The target is citrate lyase holo-[acyl-carrier protein] synthase from Xanthomonas oryzae.

Target sequence: MRSGELSPAQKVCEFRDQIADARASLLAGSRMTVLQLGVNVPGFPKDRAAASRAFAAGLKAVQGMALPVRPARQFVGDSGLAALFVCDAPPVDVKRAAVGLEEASLVGRTWDIDVYGPDGRTVARADLRIGPRECFVCNGVAKRCAATRAHDLATVAARFDALAMSEPAS

Starting minibinder sequence: NEIEELAEEFLDDISEFALENAEDPVGLKEKIIDRIDELEKENPKLGEAAKLFKRYLEREPDDDIGDFSIYELFKDEILKELQ

Structure prediction before any mutation:
């Protein structure tokens, strides 16, 4: 397979590498907190209409935060939807606000908002004593369900689409 | 059929391993990477797909393996390699 005709798996890996490189450059250059907005899209392509709508809502939500966030980079394609922001605020405060956004609406459940301190480390929900993200399908932990193949992809995708098409809180 | 069964056995092993270790999510990513390495040693034909799977996991935050499509994505890659 030629590099210009990458498989879906290769495209997703390249997408994630590009974001990681951009994030590292921002952290090295700014000494500020970096916020990474993503959308946890089941399946491929990852930029279908429901996902793009959820991403647009996420961009609006992050830009409306009561913190000094500034957009830095945006990545849009069939392999993913992501945006990087810089914020002159402590990483813990940014993560707490980010979790608030994720939990404020049904569409917010589709977002994967990661927060990186200047040292390049993430702030986890557990560091703030906040529960893990909920699975789209059950009352369980999202990352456990994903890692263990708890649900078939079609079921997960249908639940994602329903959340993504819900009315944003605002 | 036989290739699809091999791919499913690989993915089932990884997902069952993840389930057995899910009570302590700290370090789960690294444990799964190590398991993939073990399975690759047992079946070197999985080499490129295993490499991509590990590359994907290395970009996850330490406590977040949240892509519901990861197994289906890499099933397709395994099937391609084994043909």
């Amino acid at each position: 397979m030629r590099s210009g005709e990458l498989s879906p798996a290769q495209k997703v890996c390249e997408f994630r590498d590009q974001i990681a490189d951009a994030r590292a450059s921002l952290l090295a250059g700014s000494r500020m907190t970096v916020l990474q907005l993503g959308v946890n899209v089941p399946g491929f392509p990852k930029d279908r209409a429901a996902a793009s709508r959820a991403f647009a809502a996420g961009l609006k939500a992050v830009q409306g935060m009561a913190l000094p966030v500034r957009p830095a980079r945006q990545f849009v394609g069939d392999s993913g939807l992501a945006a990087l922001f810089v914020c002159d605020a402590p990483p813990v405060d940014v993560k707490r606000a980010a979790v608030g956004l994720e939990e404020a609406s049904l569409v917010g459940r589709t977002w994967d908002i990661d927060v990186y301190g200047p040292d390049g480390r993430t702030v986890a929900r557990a560091d703030l004593r906040i529960g893990p993200r909920e699975c789209f399908v059950c009352n369980g932990v999202a990352k456990r369900c994903a890692a263990t193949r708890a649900h078939d992809l079609a079921t997960v995708a249908a639940r994602f689409d329903a959340l993504a098409m819900s009315e944003p809180a605002s | 059929n036989e290739i699809e069964e091999l791919a499913e056995e690989f993915l089932d092993d990884i997902s069952e391993f993840a389930l057995e270790n899910a009570e302590d999510p700290v370090g789960l990513k690294e444990k799964i990477i190590d398991r993939i390495d073990e399975l690759e040693k047992e079946n070197p034909k999985l080499g490129e797909a295993a490499k991509l799977f590990k590359r994907y996991l290395e970009r996850e935050p330490d406590d977040d393996i949240g892509d519901f499509s990861i197994y289906e994505l890499f099933k397709d890659e395994i099937l391609k390699e084994l043909q």

Every structure and every effect on binding described here is a computed prediction, not a measurement.

## Candidate 1: G66P

What happens when Gly66, in a binder loop, becomes proline? G66P scores far above the starting design and becomes the current lead.

Gly66 made a backbone hydrogen bond to the target's Asn40, whereas Pro66 has no lasting contact. The binder shifts: its Ser15 and Leu19 pick up the target's Ala147, and its Leu52 reaches Ala9. Proline restricts the backbone, so the benefit may come from a stiffer loop that favors this placement.

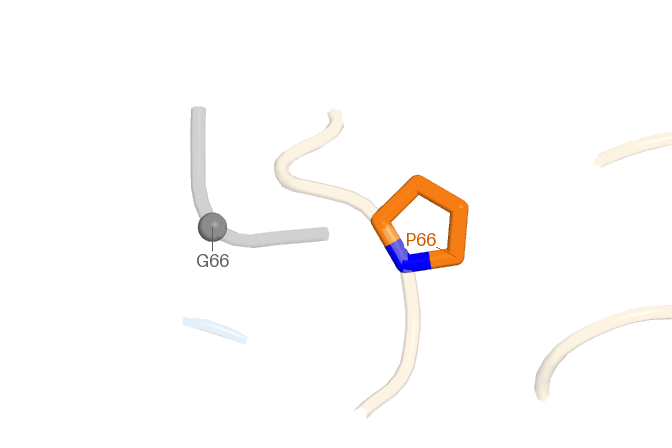
G66P, with the old binder laid onto the new pose and no target residue near enough to draw; close-ups show the old side chain in gray, the new in orange and target residues in blue. These views use one predicted model apiece and draw its polar contacts as dashes; the text goes by what most predictions agree on, which may be fewer bonds.

## Candidate 2: F68M

Can methionine stand in for Phe68 in the same loop? F68M underperforms the current lead in silico.

The ring lay against the target's Ala146 and Ala147, and methionine keeps only Ala147. A flat, rigid ring probably covers these small side chains better than a flexible chain does.

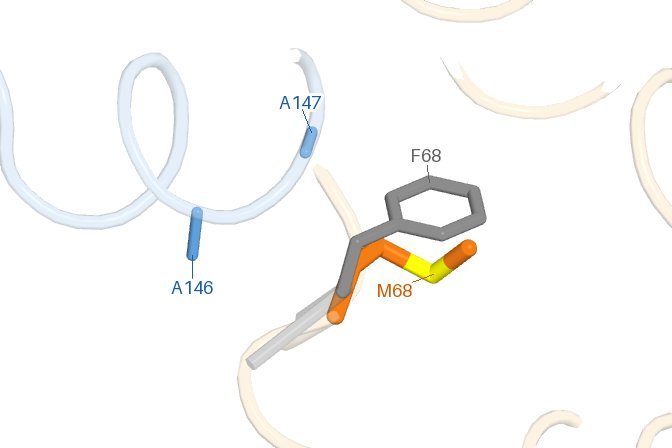
F68M beside the target's Ala146 and Ala147.

## Candidate 3: E77H

How does histidine compare with Glu77 in the binder's fourth helix? E77H comes out ahead in the prediction, and the current lead is now G66P+E77H.

Glutamate offered a hydrogen bond to the target's Ser7. Histidine keeps it and also rests against Ser7, Ala9 and Gln10, while the binder's Tyr56 gains contact with the target's Cys13. The ring seems to help by adding surface contact without giving up the polar bond.

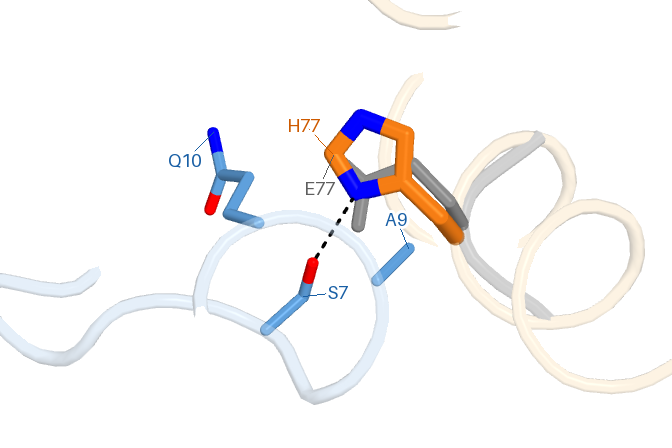
E77H with the target's Ser7, Ala9 and Gln10.

## Candidate 4: L73Y

What about tyrosine for Leu73, one turn earlier in that helix? L73Y scores below the current lead.

Leucine touched the target's Ala9 and Phe44. Tyrosine gives up Phe44 but reaches Pro8, Val12, Gly43 and Lys46, hydrogen bonding to the last two. The added contacts do not explain the result, though the nonpolar fit against Phe44 may be worth more than they are.

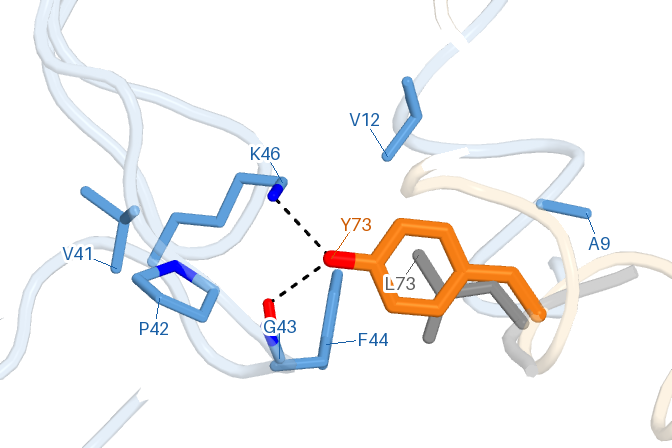
L73Y among target residues including Ala9, Val12, Gly43, Phe44 and Lys46.

## Candidate 5: H77D

Does aspartate serve at binder position 77? H77D brings a large predicted loss.

Aspartate touches the target's Ala9 and hydrogen bonds to its backbone, but abandons Ser7 and Gln10. Glutamate and histidine both reached Ser7, so aspartate may be too short, and it lacks the ring's broad surface.

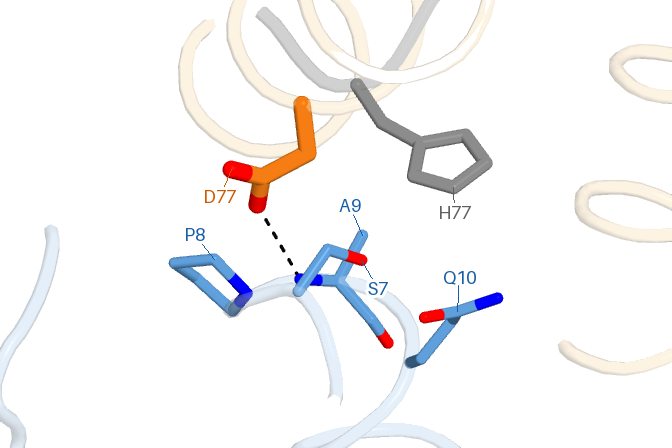
H77D near the target's Ser7, Pro8, Ala9 and Gln10.

## Candidate 6: L52H

What does histidine do in place of Leu52, in the binder's third helix? L52H is predicted to destabilize the complex considerably.

Leucine spanned the target's Ala9, Gln10 and Cys13. Histidine hydrogen bonds to Gln10 but loses the other two, and the binder's Tyr56 also leaves Cys13. One polar bond appears a poor trade for covering this largely nonpolar patch.

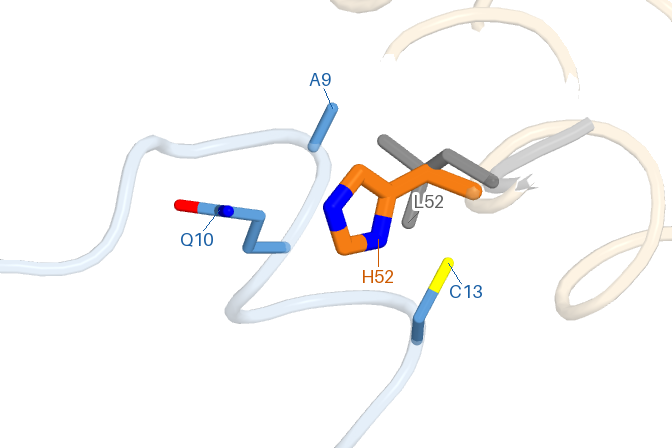
L52H facing the target's Ala9, Gln10 and Cys13.

## Candidate 7: E48F

And if Glu48, a turn earlier in the third helix, becomes phenylalanine? E48F scores about level with the current lead and is not kept.

Glutamate only grazed the target's Gln10, and phenylalanine finds no consistent partner. At the rim of the interface, there seems to be little to win or lose.

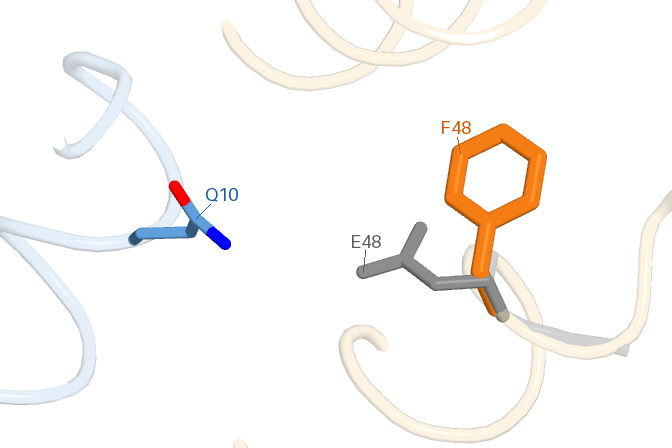
E48F near the target's Gln10.

## Candidate 8: D64H

How does the binder's loop respond to histidine at Asp64? D64H comes out far behind in the prediction.

Aspartate formed a salt bridge with the target's Lys143, which the mostly uncharged histidine does not replace. The binder's neighboring Ile65 also loses its backbone hydrogen bond to that lysine. The acid probably anchors this stretch of loop.

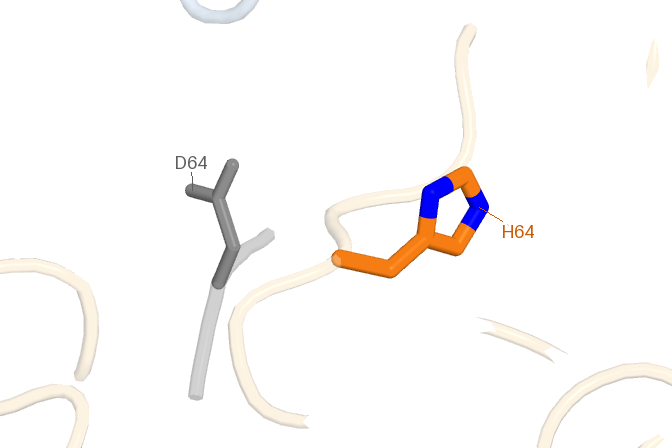
D64H, with the old binder laid onto the new pose and no target residue close enough to be drawn.

## Candidate 9: R59W

What follows from swapping Arg59, in the binder's third helix, for tryptophan? R59W makes little predicted difference, and arginine stays.

Arginine lay along the target's Arg16, Asp17 and Ala20, with a salt bridge to Asp17. Tryptophan still covers Arg16 and Ala20 and hydrogen bonds to Asp17. A large side chain with a hydrogen bond donor apparently suffices, even without charge.

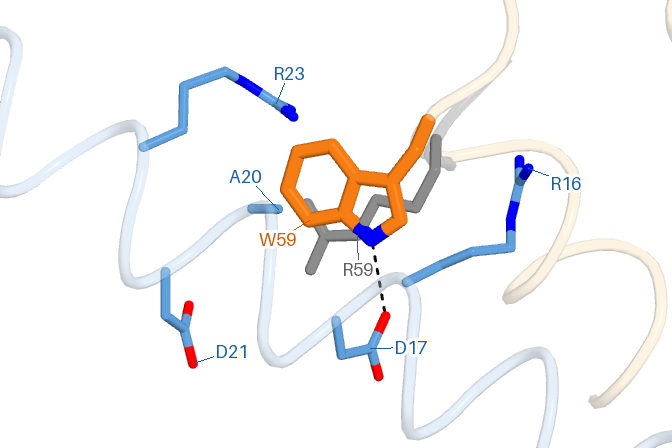
R59W with target residues including Arg16, Asp17 and Ala20.

## Candidate 10: F68I

How does isoleucine fare at the binder's Phe68? F68I scores far below the current lead.

Isoleucine leaves the target's Ala146 and Ala147 for Arg149, Leu153 and Val156, and the whole binder moves. As with methionine, the binder's Ile65 loses its backbone bond to the target's Lys143. Hydrophobicity alone seems insufficient, and the ring's shape may help seat the loop.

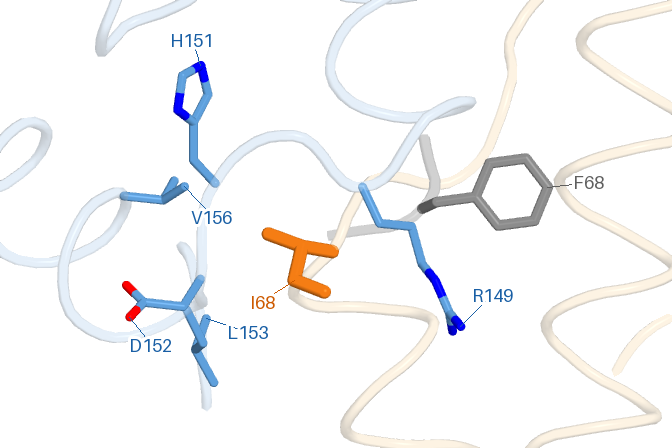
F68I, with the old binder laid onto the new pose, near target residues including Arg149, Leu153 and Val156.

## Candidate 11: D67F

What if the adjacent loop residue, Asp67, becomes phenylalanine? The result of D67F is a large predicted loss.

Aspartate merely brushed the target's Ala146, and phenylalanine sits firmly against it. But the pose changes: the binder's Asp64 and Ile65 lose their bonds to the target's Lys143, and its Phe68 leaves Ala147. The bulky ring likely makes its own contact at its neighbors' expense.

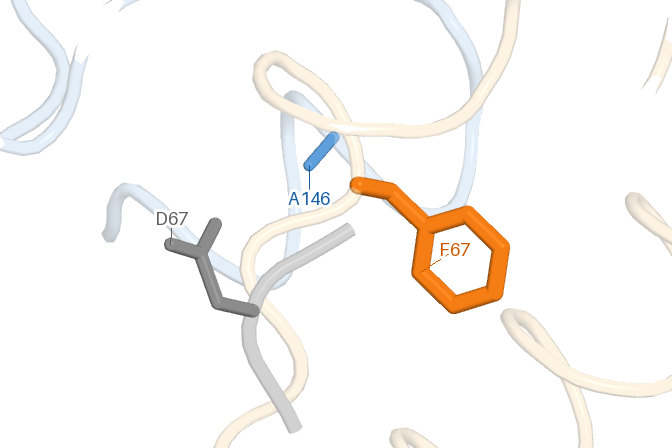
D67F beside the target's Ala146, with the old binder laid onto the new pose.

## Candidate 12: Y56T

Can threonine do the work of Tyr56 in the binder's third helix? In silico, Y56T underperforms by a wide margin.

Tyrosine lay against the target's Cys13 and Arg16, with a backbone hydrogen bond to Arg16. Threonine retains only Cys13, and the binder's Arg55 loses its salt bridge to the target's Glu14. Threonine is probably too small to bridge this surface, and it is also less suited to a helix.

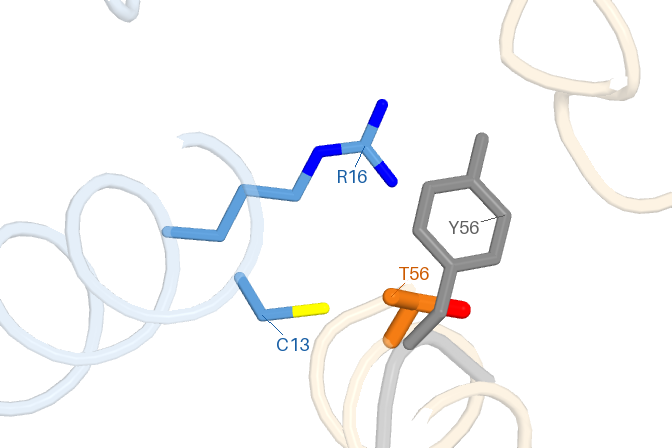
Y56T against the target's Cys13 and Arg16.

## Candidate 13: D67N

What does asparagine change at the binder's Asp67? D67N leaves the prediction essentially unmoved and is not carried forward.

Both residues just skim the target's Ala146. They are similar in size and differ in charge, which suggests that phenylalanine's trouble here was its bulk or hydrophobicity, not the missing charge.

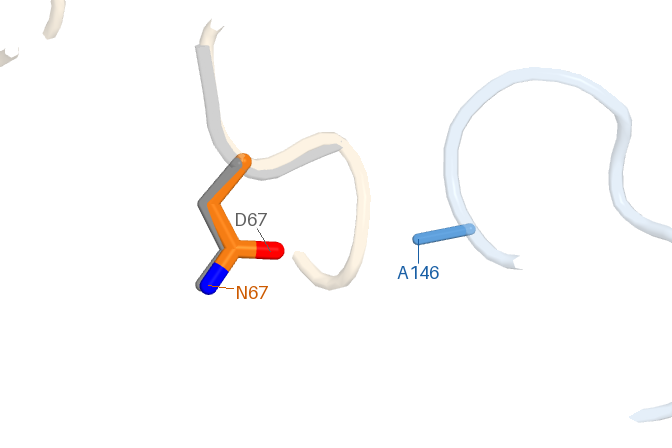
D67N next to the target's Ala146.

## Candidate 14: L52V

How does valine compare with the binder's Leu52? L52V comes out behind in the prediction.

Valine is nonpolar but one carbon shorter. It loses the target's Ala9 and Gln10 and scarcely reaches Cys13, so length seems to matter as well as hydrophobicity.

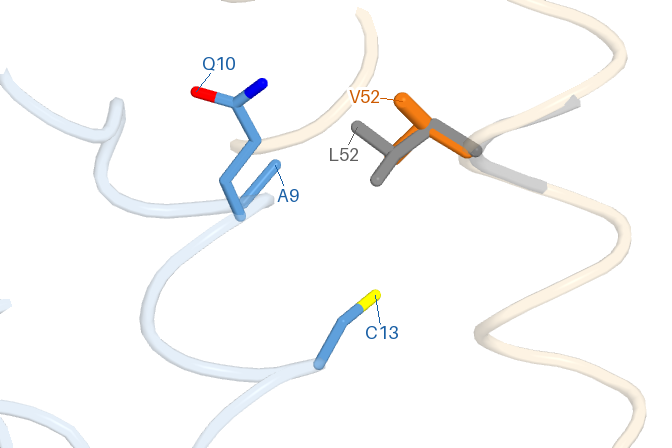
L52V opposite the target's Ala9, Gln10 and Cys13.

## Candidate 15: L52Y

And tyrosine at the same position? L52Y is predicted to destabilize the complex.

Tyrosine retains the target's Gln10 and Cys13 but not Ala9. All three replacements for Leu52 lose Ala9 and cost the binder's Tyr56 its contact with Cys13. Leucine appears to fit both the target and its own neighbor.

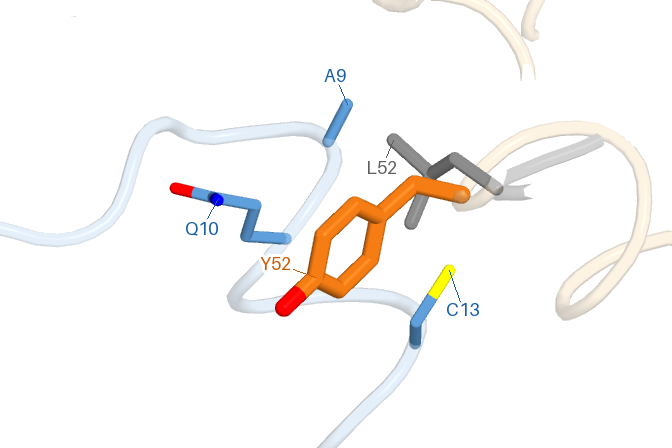
L52Y alongside the target's Ala9, Gln10 and Cys13.

## Candidate 16: Y71D

What comes of replacing Tyr71, in the binder's fourth helix, with aspartate? Y71D performs much like the current lead in silico, so tyrosine remains.

Tyrosine rested against the target's Arg149 and hydrogen bonded to it. Aspartate stays in contact and forms a salt bridge instead. Either kind of polar partner seems to satisfy this arginine.

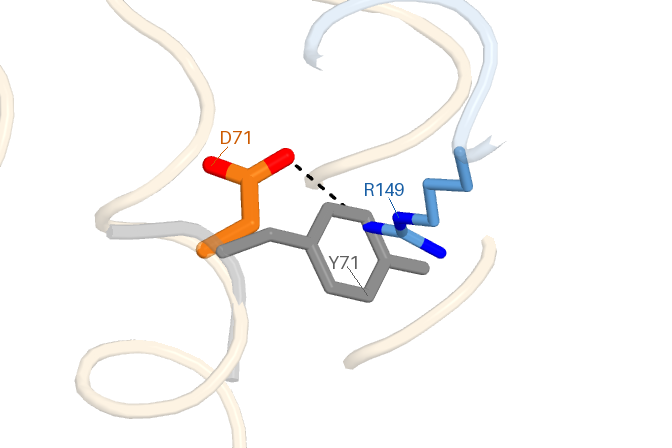
Y71D with the target's Arg149.

## Candidate 17: R55Y

Is tyrosine a match for Arg55 in the binder's third helix? R55Y gives a predicted loss.

Arginine touched the target's Cys13 and formed salt bridges with both Glu14 and Asp17. Tyrosine keeps Cys13 and hydrogen bonds to Asp17 but loses Glu14, while the binder's Leu52 slips off Ala9 and Cys13. Facing two acids, this position probably needs its charge more than position 59 does.

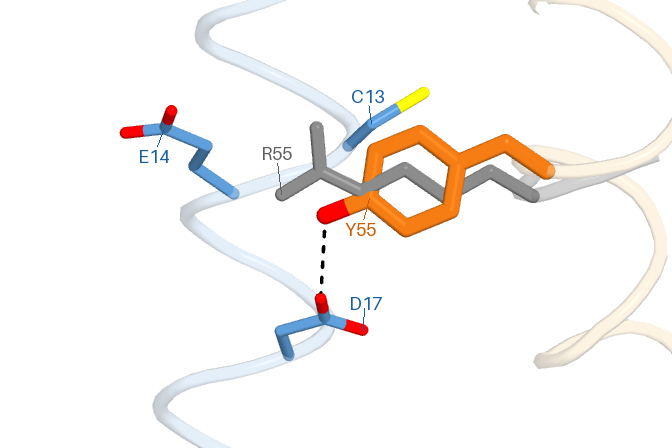
R55Y with the target's Cys13, Glu14 and Asp17.

## What this target wants

The best design overall is G66P+E77H, which scores far above the start and has a confidently predicted interface.

Final sequence: NEIEELAEEFLDDISEFALENAEDPVGLKEKIIDRIDELEKENPKLGEAAKLFKRYLEREPDDDIPDFSIYELFKDHILKELQ

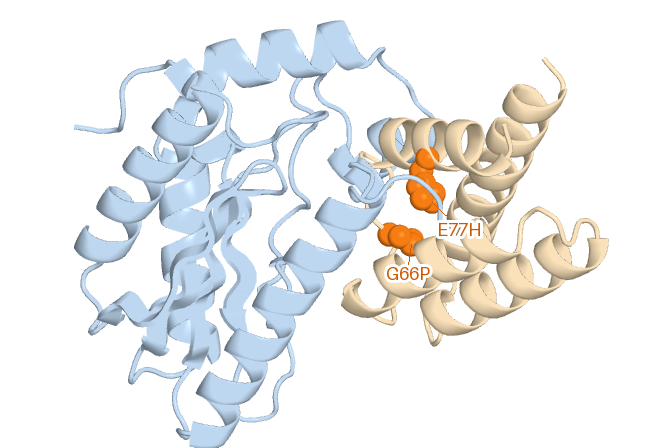
The final complex, with the target in pale blue, the binder in pale orange and the side chains changed from the start as orange spheres.

Along the target helix running from Pro8 to Asp21, the predictions favor leucine at binder position 52 over Ala9 and Cys13, and a large aromatic residue at 56 against Cys13 and Arg16. They favor a positive charge at 55, facing Glu14 and Asp17, while 59 accepts arginine or tryptophan. Near the start of that helix, they prefer histidine at 77 for Ser7, Ala9 and Gln10, and leucine at 73 for Ala9 and Phe44.

Around the target's Lys143 to Arg149, the predictions favor a binder loop with proline at 66, an acid at 64 for Lys143, and phenylalanine at 68 over Ala146 and Ala147. Position 71 can meet Arg149 with tyrosine or aspartate, and 67 takes aspartate or asparagine. Position 48, at the rim, seems to matter little.

The predictions disfavor a bulky ring at 67, shorter side chains at 52, 56 or 77, and removing the charge at 55 or 64. They also argue against extra contacts that displace existing ones, as with tyrosine at 73.